Biochemist: The target is the prefoldin alpha subunit from Mucoromycota.

Target sequence: MAQQVNITDLDLPSLQQVKSQLEEELNHLTQSYSKLKAVQGRFTDCAESVNSLKQEKSEGKLSNVSKVIVDIGTGYFVEKSVNDATSFYKDKVEFVKNNLVTLEKTITDKQSTLRAIVNVMQDKLQEQQQKK

Starting minibinder: SAMQELFSIKDELEEAEAEGDPEKLEKAFEKLQEFIEEQAEKAEEGDSDSSEVLVFARIIFFIAEEFLSQ

A model of the two together, with the target as the first chain:
Amino acid sequence: MAQQVNITDLDLPSLQQVKSQLEEELNHLTQSYSKLKAVQGRFTDCAESVNSLKQEKSEGKLSNVSKVIVDIGTGYFVEKSVNDATSFYKDKVEFVKNNLVTLEKTITDKQSTLRAIVNVMQDKLQEQQQKK
Amino acid sequence: SAMQELFSIKDELEEAEAEGDPEKLEKAFEKLQEFIEEQAEKAEEGDSDSSEVLVFARIIFFIAEEFLSQ
Repeated sequence: MAQQVNITDLDLPSLQQVKSQLEEELNHLTQSYSKLKAVQGRFTDCAESVNSLKQEKSEGKLSNVSKVIVDIGTGYFVEKSVNDATSFYKDKVEFVKNNLVTLEKTITDKQSTLRAIVNVMQDKLQEQQQKK
Repeated sequence: SAMQELFSIKDELEEAEAEGDPEKLEKAFEKLQEFIEEQAEKAEEGDSDSSEVLVFARIIFFIAEEFLSQ
């Protein structure tokens, strides 16, 4: 959603409220970004491990390995074929990647808005100090 | 606002996790599920604010599920 707010029309108390709200939102969003990055790393490692197993099977090095145990969340583990496990982790990595892109854009947009608000507040404070 | 409500639920999830209280955690998950359902209904009606909040609510849900499965 576009953040088209005419911030020059807001008074200083209103600007302070918006600034505080944006700072709180950014704290939560950056925390979520860090956690999602960690999840991405875990799924990427899982995907690589399953892919290595798939490669060794196709080269005939592990002829008796056809299934793996996969954690599907909430503590449940399911037996999946090596190919199904590969698809499962690949889908998870893609889902996480798409959500990271969305978070990055939102954080960047809110940071730009925050900088604009701070600049307007500084201008209004300077105008107040000059009007004795 | 819907975003402030979401972050309050996120704080409840984190508090319940830190305390190791499974009943508290279950209640926080239920709150988040209900919140997601409410925002999904509003987003289907074309509410753009609900669409944005819904994206972050689903991310928070996903993260909580992944950390609880450990």

All structures and binding effects here are predicted, not measured.

The first candidate is K10E+Q70E. Binder K10 hydrogen-bonds to target H28 and Q31, while binder Q70 has no steady partner. What happens?

Structural biologist: Predicted affinity is essentially unchanged, so the starting design remains the current lead. E10 meets target H28 and hydrogen-bonds to S32, and E70 forms a salt bridge with target R42. Gains may offset losses.

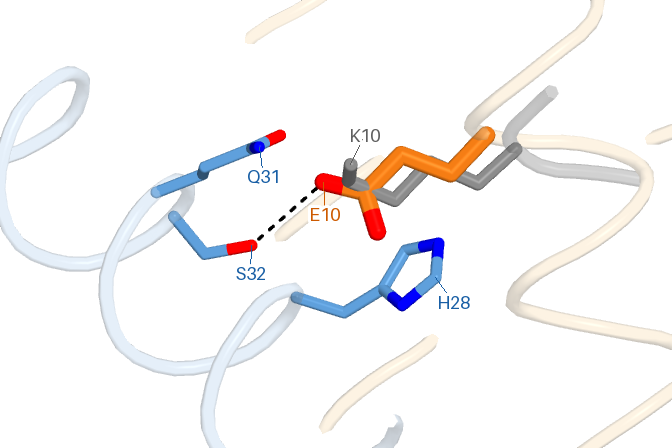
Binder K10E near target H28, Q31 and S32, with the old side chain gray, the new one orange and target residues blue. Only one of the repeated predictions is pictured each time, with dashes for its possible hydrogen bonds; the description keeps to bonds found in a majority of the models.

Biochemist: What about Q4F+F7V, in the binder's first helix? Q4 grazes target Q21, and F7 rests against target E25 and H28.

Structural biologist: Predicted affinity falls sharply. No reliable binding arrangement emerges, so the contacts cannot say which replacement is responsible.

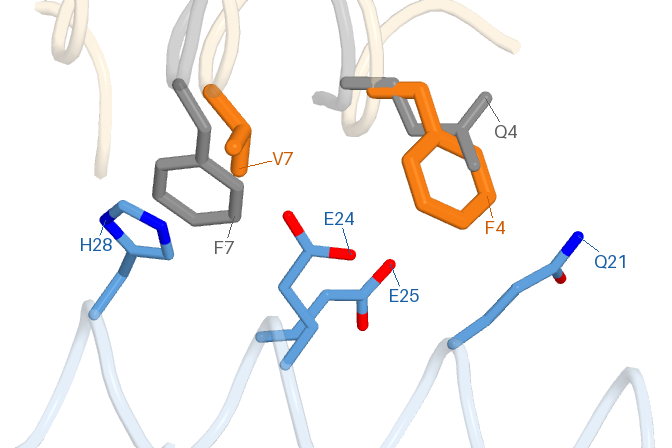
Binder Q4F+F7V with target Q21, E24, E25 and H28.

Biochemist: And K10P+F56M+F62Y? Besides K10's hydrogen bonds, this involves the binder's third helix, where F56 touches target L29 and L103, and F62 touches target L36, V39, F95 and V96.

Structural biologist: It scores far below the current lead and cannot be placed confidently. Proline may disrupt the first helix, though the other replacements could contribute.

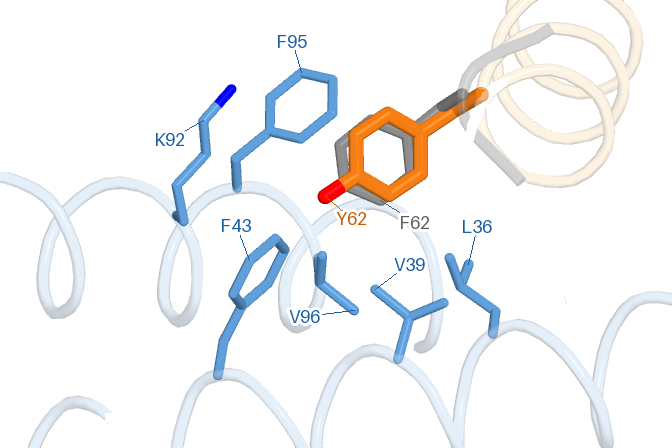
Binder F62Y among target L36, V39, F43, F95 and V96.

Biochemist: In E14D+V55K, binder E14 starts with a salt bridge to target K35, and V55 brushes target T102. How does it fare?

Structural biologist: Predicted affinity rises, making this the current lead. Both positions keep their contacts. Binder F7 gains target L29, and binder D11 hydrogen-bonds to target H28, though near the like-charged E24. A small shift in fit may explain the gain.

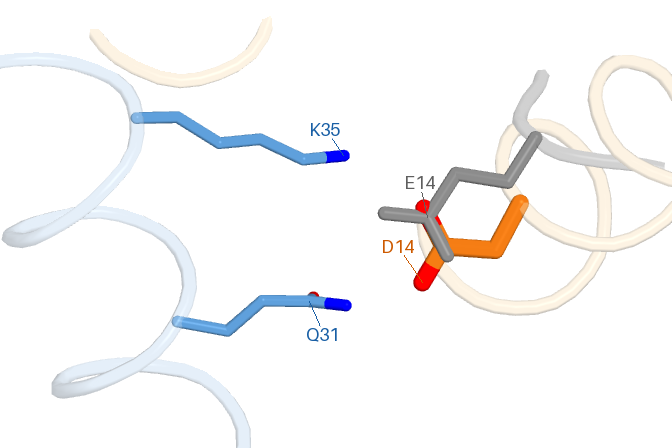
Binder E14D beside target Q31 and K35.

Biochemist: D11Q+K42L+S69A changes that aspartate and two binder residues lacking steady contacts. What follows?

Structural biologist: It scores level with the current lead, which stays. Q11 only skims target H28, and A69 meets target T74. Relieving charge repulsion may compensate for the lost hydrogen bond.

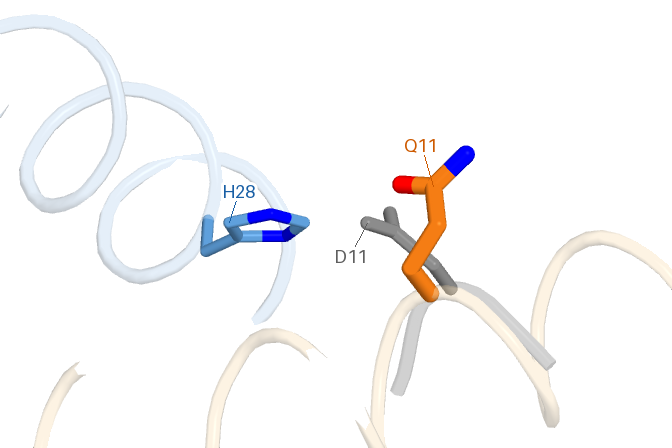
Binder D11Q beside target H28.

Biochemist: What of F7Y+K10R? F7 lies against target E25, H28 and L29, and K10 bonds to target H28 and Q31.

Structural biologist: This is expected to be a much weaker binder. Y7 keeps only target H28. R10 bonds to target S32 and the H28 backbone but approaches the positive K35. Binder D11 loses its hydrogen bond, and binder E17 its salt bridge to target K35. Repulsion and reduced packing may both matter.

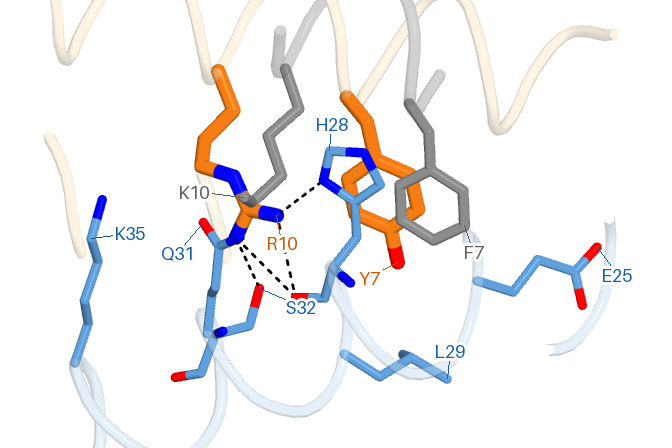
Binder F7Y+K10R with target E25, H28, L29, S32 and K35.

Biochemist: And Q4Y+D11Y? Q4 currently hydrogen-bonds to target Q21, and D11 to target H28.

Structural biologist: The predicted effect is negative. Y4 merely grazes target Q21 and E24, and Y11 finds no steady partner, so the rings apparently sacrifice hydrogen bonds for little packing.

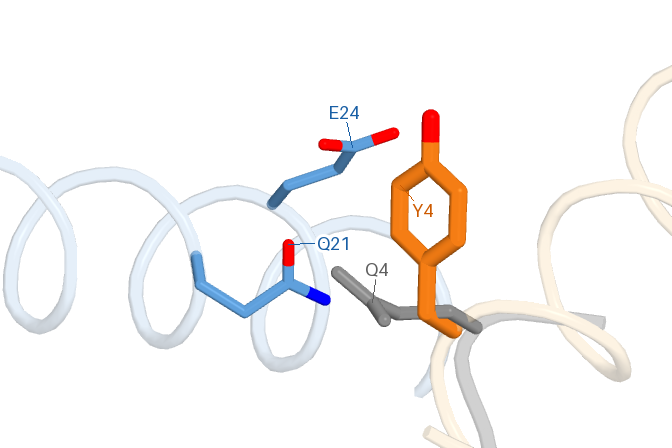
Binder Q4Y near target Q21 and E24.

Biochemist: How about D14E+F56L+I63H? D14 pairs with target K35, F56 touches target L29, L103 and T106, and I63 touches target S32, K35 and L36.

Structural biologist: Predicted affinity falls steeply, with no dependable pose. The starting design accommodates E14, so suspicion falls on the others, perhaps the polar histidine beside target L36.

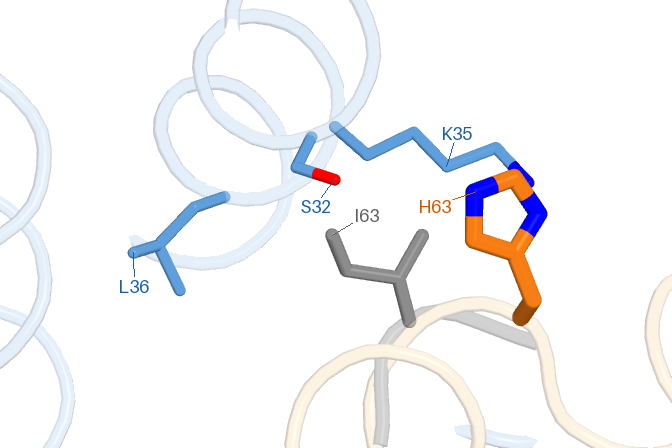
Binder I63H with target S32, K35 and L36.

Biochemist: Take S8E+K55A+F67A. Binder S8 has no steady contact, K55 brushes target T102, and F67 leans on target K35 and V39.

Structural biologist: The predicted effect is neutral, and the current lead stays. None of the new residues holds a contact, and binder E17 loses its salt bridge. The F67 ring seems dispensable.

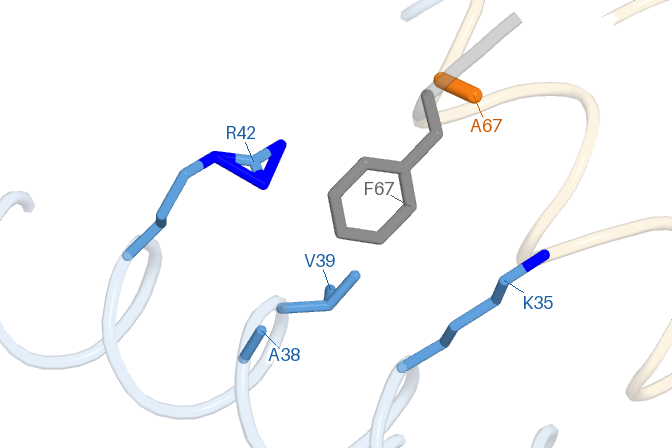
Binder F67A near target K35, A38, V39 and R42.

Biochemist: What does F62E+I63N do? F62 sits among target L36, V39, F43, F95 and V96, with I63 against target S32, K35 and L36.

Structural biologist: It is computed to be highly unfavorable, and its placement is uncertain. Burying charged or polar groups in this largely hydrophobic patch probably costs too much.

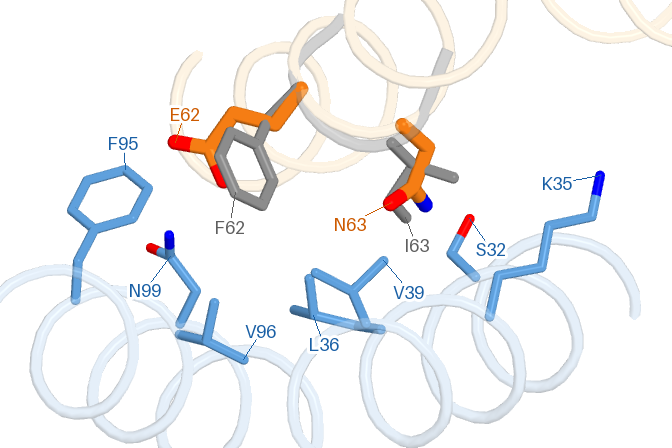
Binder F62E+I63N laid onto the earlier design's pose, near target S32, L36, V39, F95 and V96.

Biochemist: And F7I+D11Q+E26Q? F7 touches target E25, H28 and L29, D11 bonds to target H28 near E24, and binder E26 lacks steady contacts.

Structural biologist: It scores above the current lead and takes its place. I7 fits against target E24, E25 and H28, Q11 rests on target H28, and binder F56 trades target T106 for S32. Isoleucine may fit better, since D11Q brings no net gain in an earlier candidate, but no replacement is isolated.

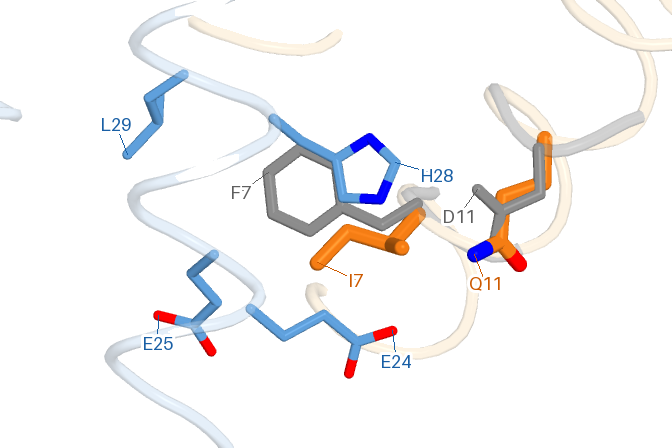
Binder F7I+D11Q with target E24, E25, H28 and L29.

Biochemist: What about D14R+S69H? D14 pairs with target K35, and S69 skims target T74.

Structural biologist: The predicted effect is strongly negative. R14 hydrogen-bonds to target Q31, H69 still skims target T74, and binder Q4 loses target Q21. The salt bridges from binder positions 14 and 17 vanish, suggesting that a positive charge suits target K35 poorly.

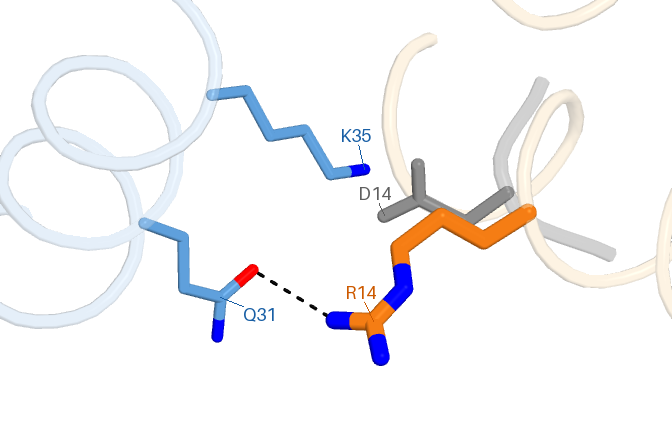
Binder D14R beside target Q31 and K35.

Biochemist: Consider Q4R+Q11D+F67A. Q4 touches target Q21, Q11 target H28, and F67 target K35 and V39.

Structural biologist: Predicted affinity holds about steady, so nothing carries forward. R4 keeps target Q21, D11 bonds to target H28 near E24, and A67 loses contact. Again, F67 looks optional.

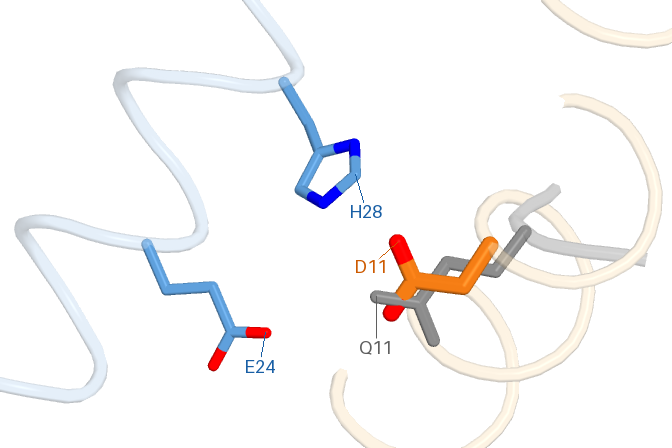
Binder Q11D near target E24 and H28.

Biochemist: And M3N+Q70D, where M3 lies against target E25 and the terminal Q70 against target R42?

Structural biologist: It is expected to be a weaker binder. N3 only brushes target E25 and K110, while D70 pairs with target R42 but nears the target's negative D71. Lost packing or repulsion may outweigh the salt bridge.

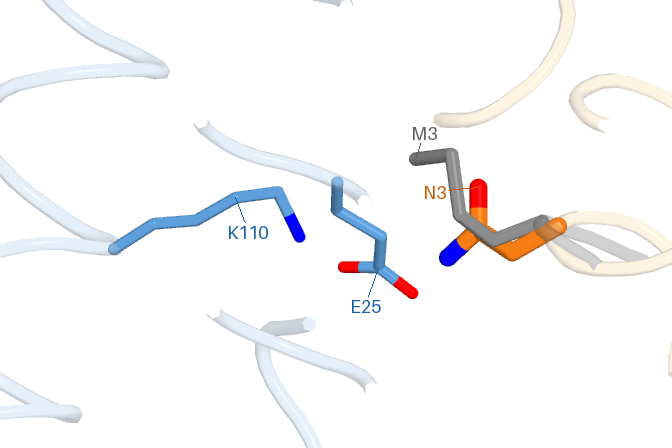
Binder M3N with target E25 and K110.

Biochemist: How does K10I+F62M fare? K10 bonds to target H28 and Q31, and binder F62 occupies the hydrophobic patch.

Structural biologist: It scores far below the current lead, without a trustworthy pose. Isoleucine's side chain cannot hydrogen-bond, and methionine may fill the patch less well than a ring; either could matter.

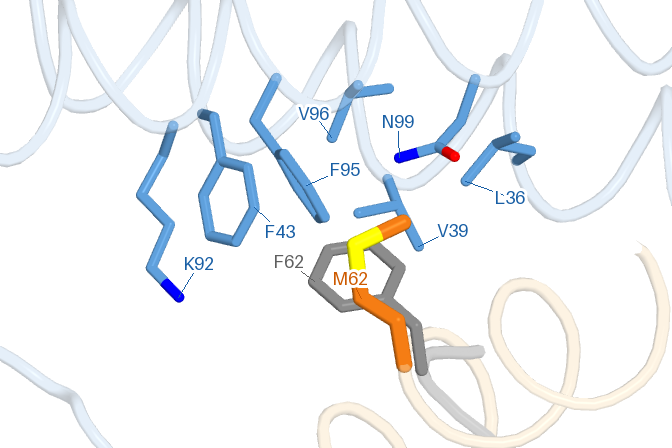
Binder F62M among target L36, V39, F43, F95 and V96.

Biochemist: What of F56V+L68A? F56 now touches target H28, L29, S32 and L103, while binder L68 has no steady partner.

Structural biologist: It is computed to be favorable and becomes the current lead. V56 touches only target T106, but binder M3 gains target K110, binder Q4 bonds to target E25, and binder I59 reaches target T102. Smaller side chains may let the helices settle better.

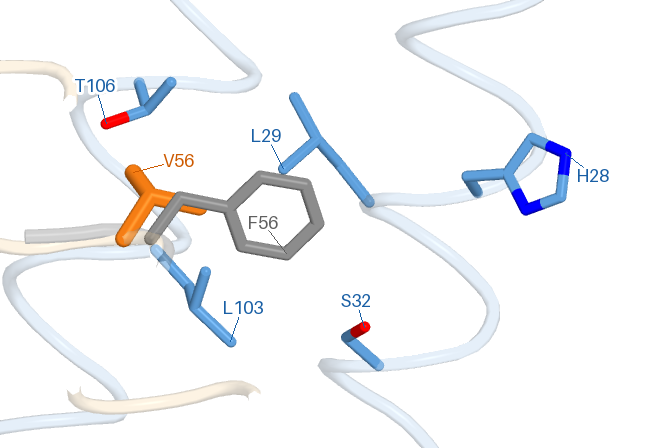
Binder F56V with target H28, L29, S32, L103 and T106.

Biochemist: And I60M+F62K? I60 grazes target S32, and binder F62 still fills the hydrophobic patch.

Structural biologist: Predicted affinity falls a long way. M60 skims target L29 and S32, and K62 retains only target F95. Exchanging the ring for a charge is the likely cause.

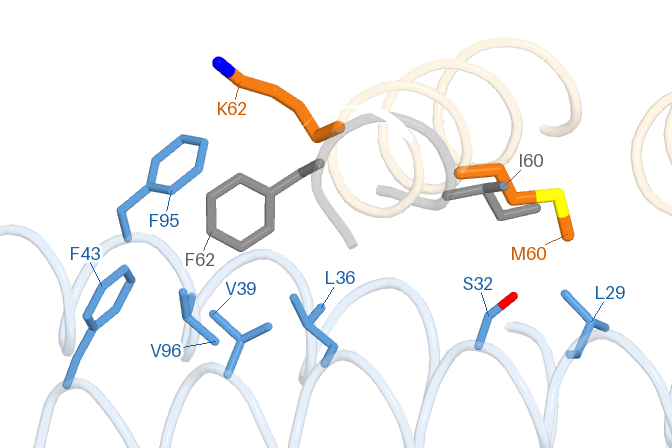
Binder I60M+F62K near target L29, S32, L36, V39 and F95.

Biochemist: What about M3H+I7H+D14H? M3 touches target E25 and K110, I7 touches target E24, E25 and H28, and D14 pairs with target K35.

Structural biologist: A much weaker binder is expected. H3 keeps only target E25, H7 only target H28, and H14 hardly reaches target K35. Binder Q4 loses contacts and binder K10 shifts its hydrogen bonds, so the first helix probably grips less well.

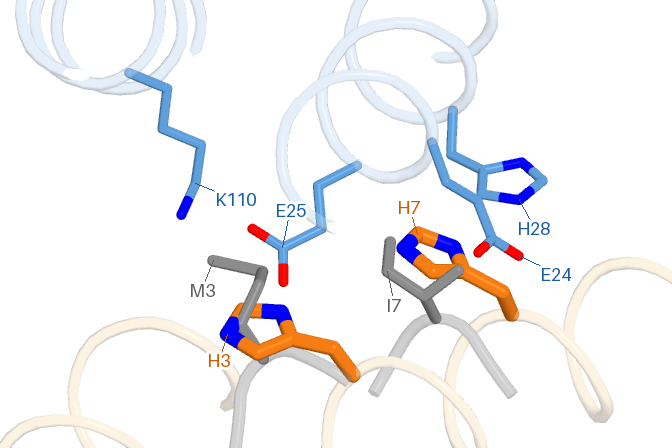
Binder M3H+I7H with target E24, E25, H28 and K110.

Biochemist: Which design is best overall?

Structural biologist: The one carrying F7I+D11Q+E14D+E26Q+V55K+F56V+L68A, which scores far above the start and has a confidently predicted interface.

Final sequence: SAMQELISIKQELDEAEAEGDPEKLQKAFEKLQEFIEEQAEKAEEGDSDSSEVLKVARIIFFIAEEFASQ

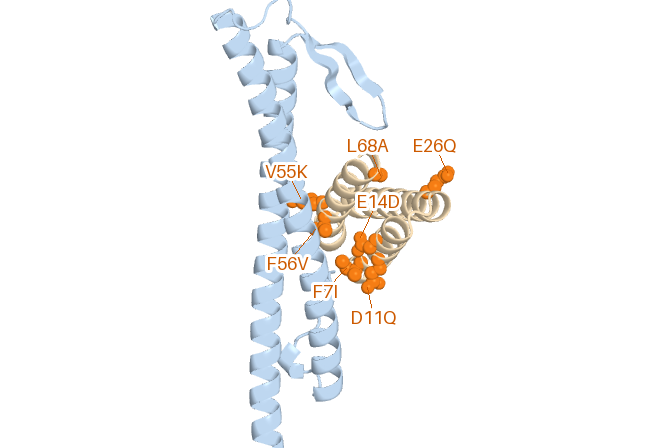
The final complex, with the target pale blue, the binder pale orange and side chains differing from the start as orange spheres.

Biochemist: What does this target want from a binder?

Structural biologist: The predictions favor a hydrophobic third helix: F62 in the patch formed by target L36, V39, F43, F95 and V96, I63 beside target L36, and I59 against target L103. Binder positions 56 and 67 need not be aromatic.

On the first helix, they favor nonpolar M3 and I7 near target E25, hydrogen bonding from Q4 to target Q21 and E25 and from K10 and Q11 to target H28, and acidic D14 and E17 facing target K35.

They disfavor polar or charged residues at binder positions 62 and 63, a positive charge at 14, proline at 10, and tyrosines at 4 and 11. Because every candidate combines replacements, these individual preferences remain inferences.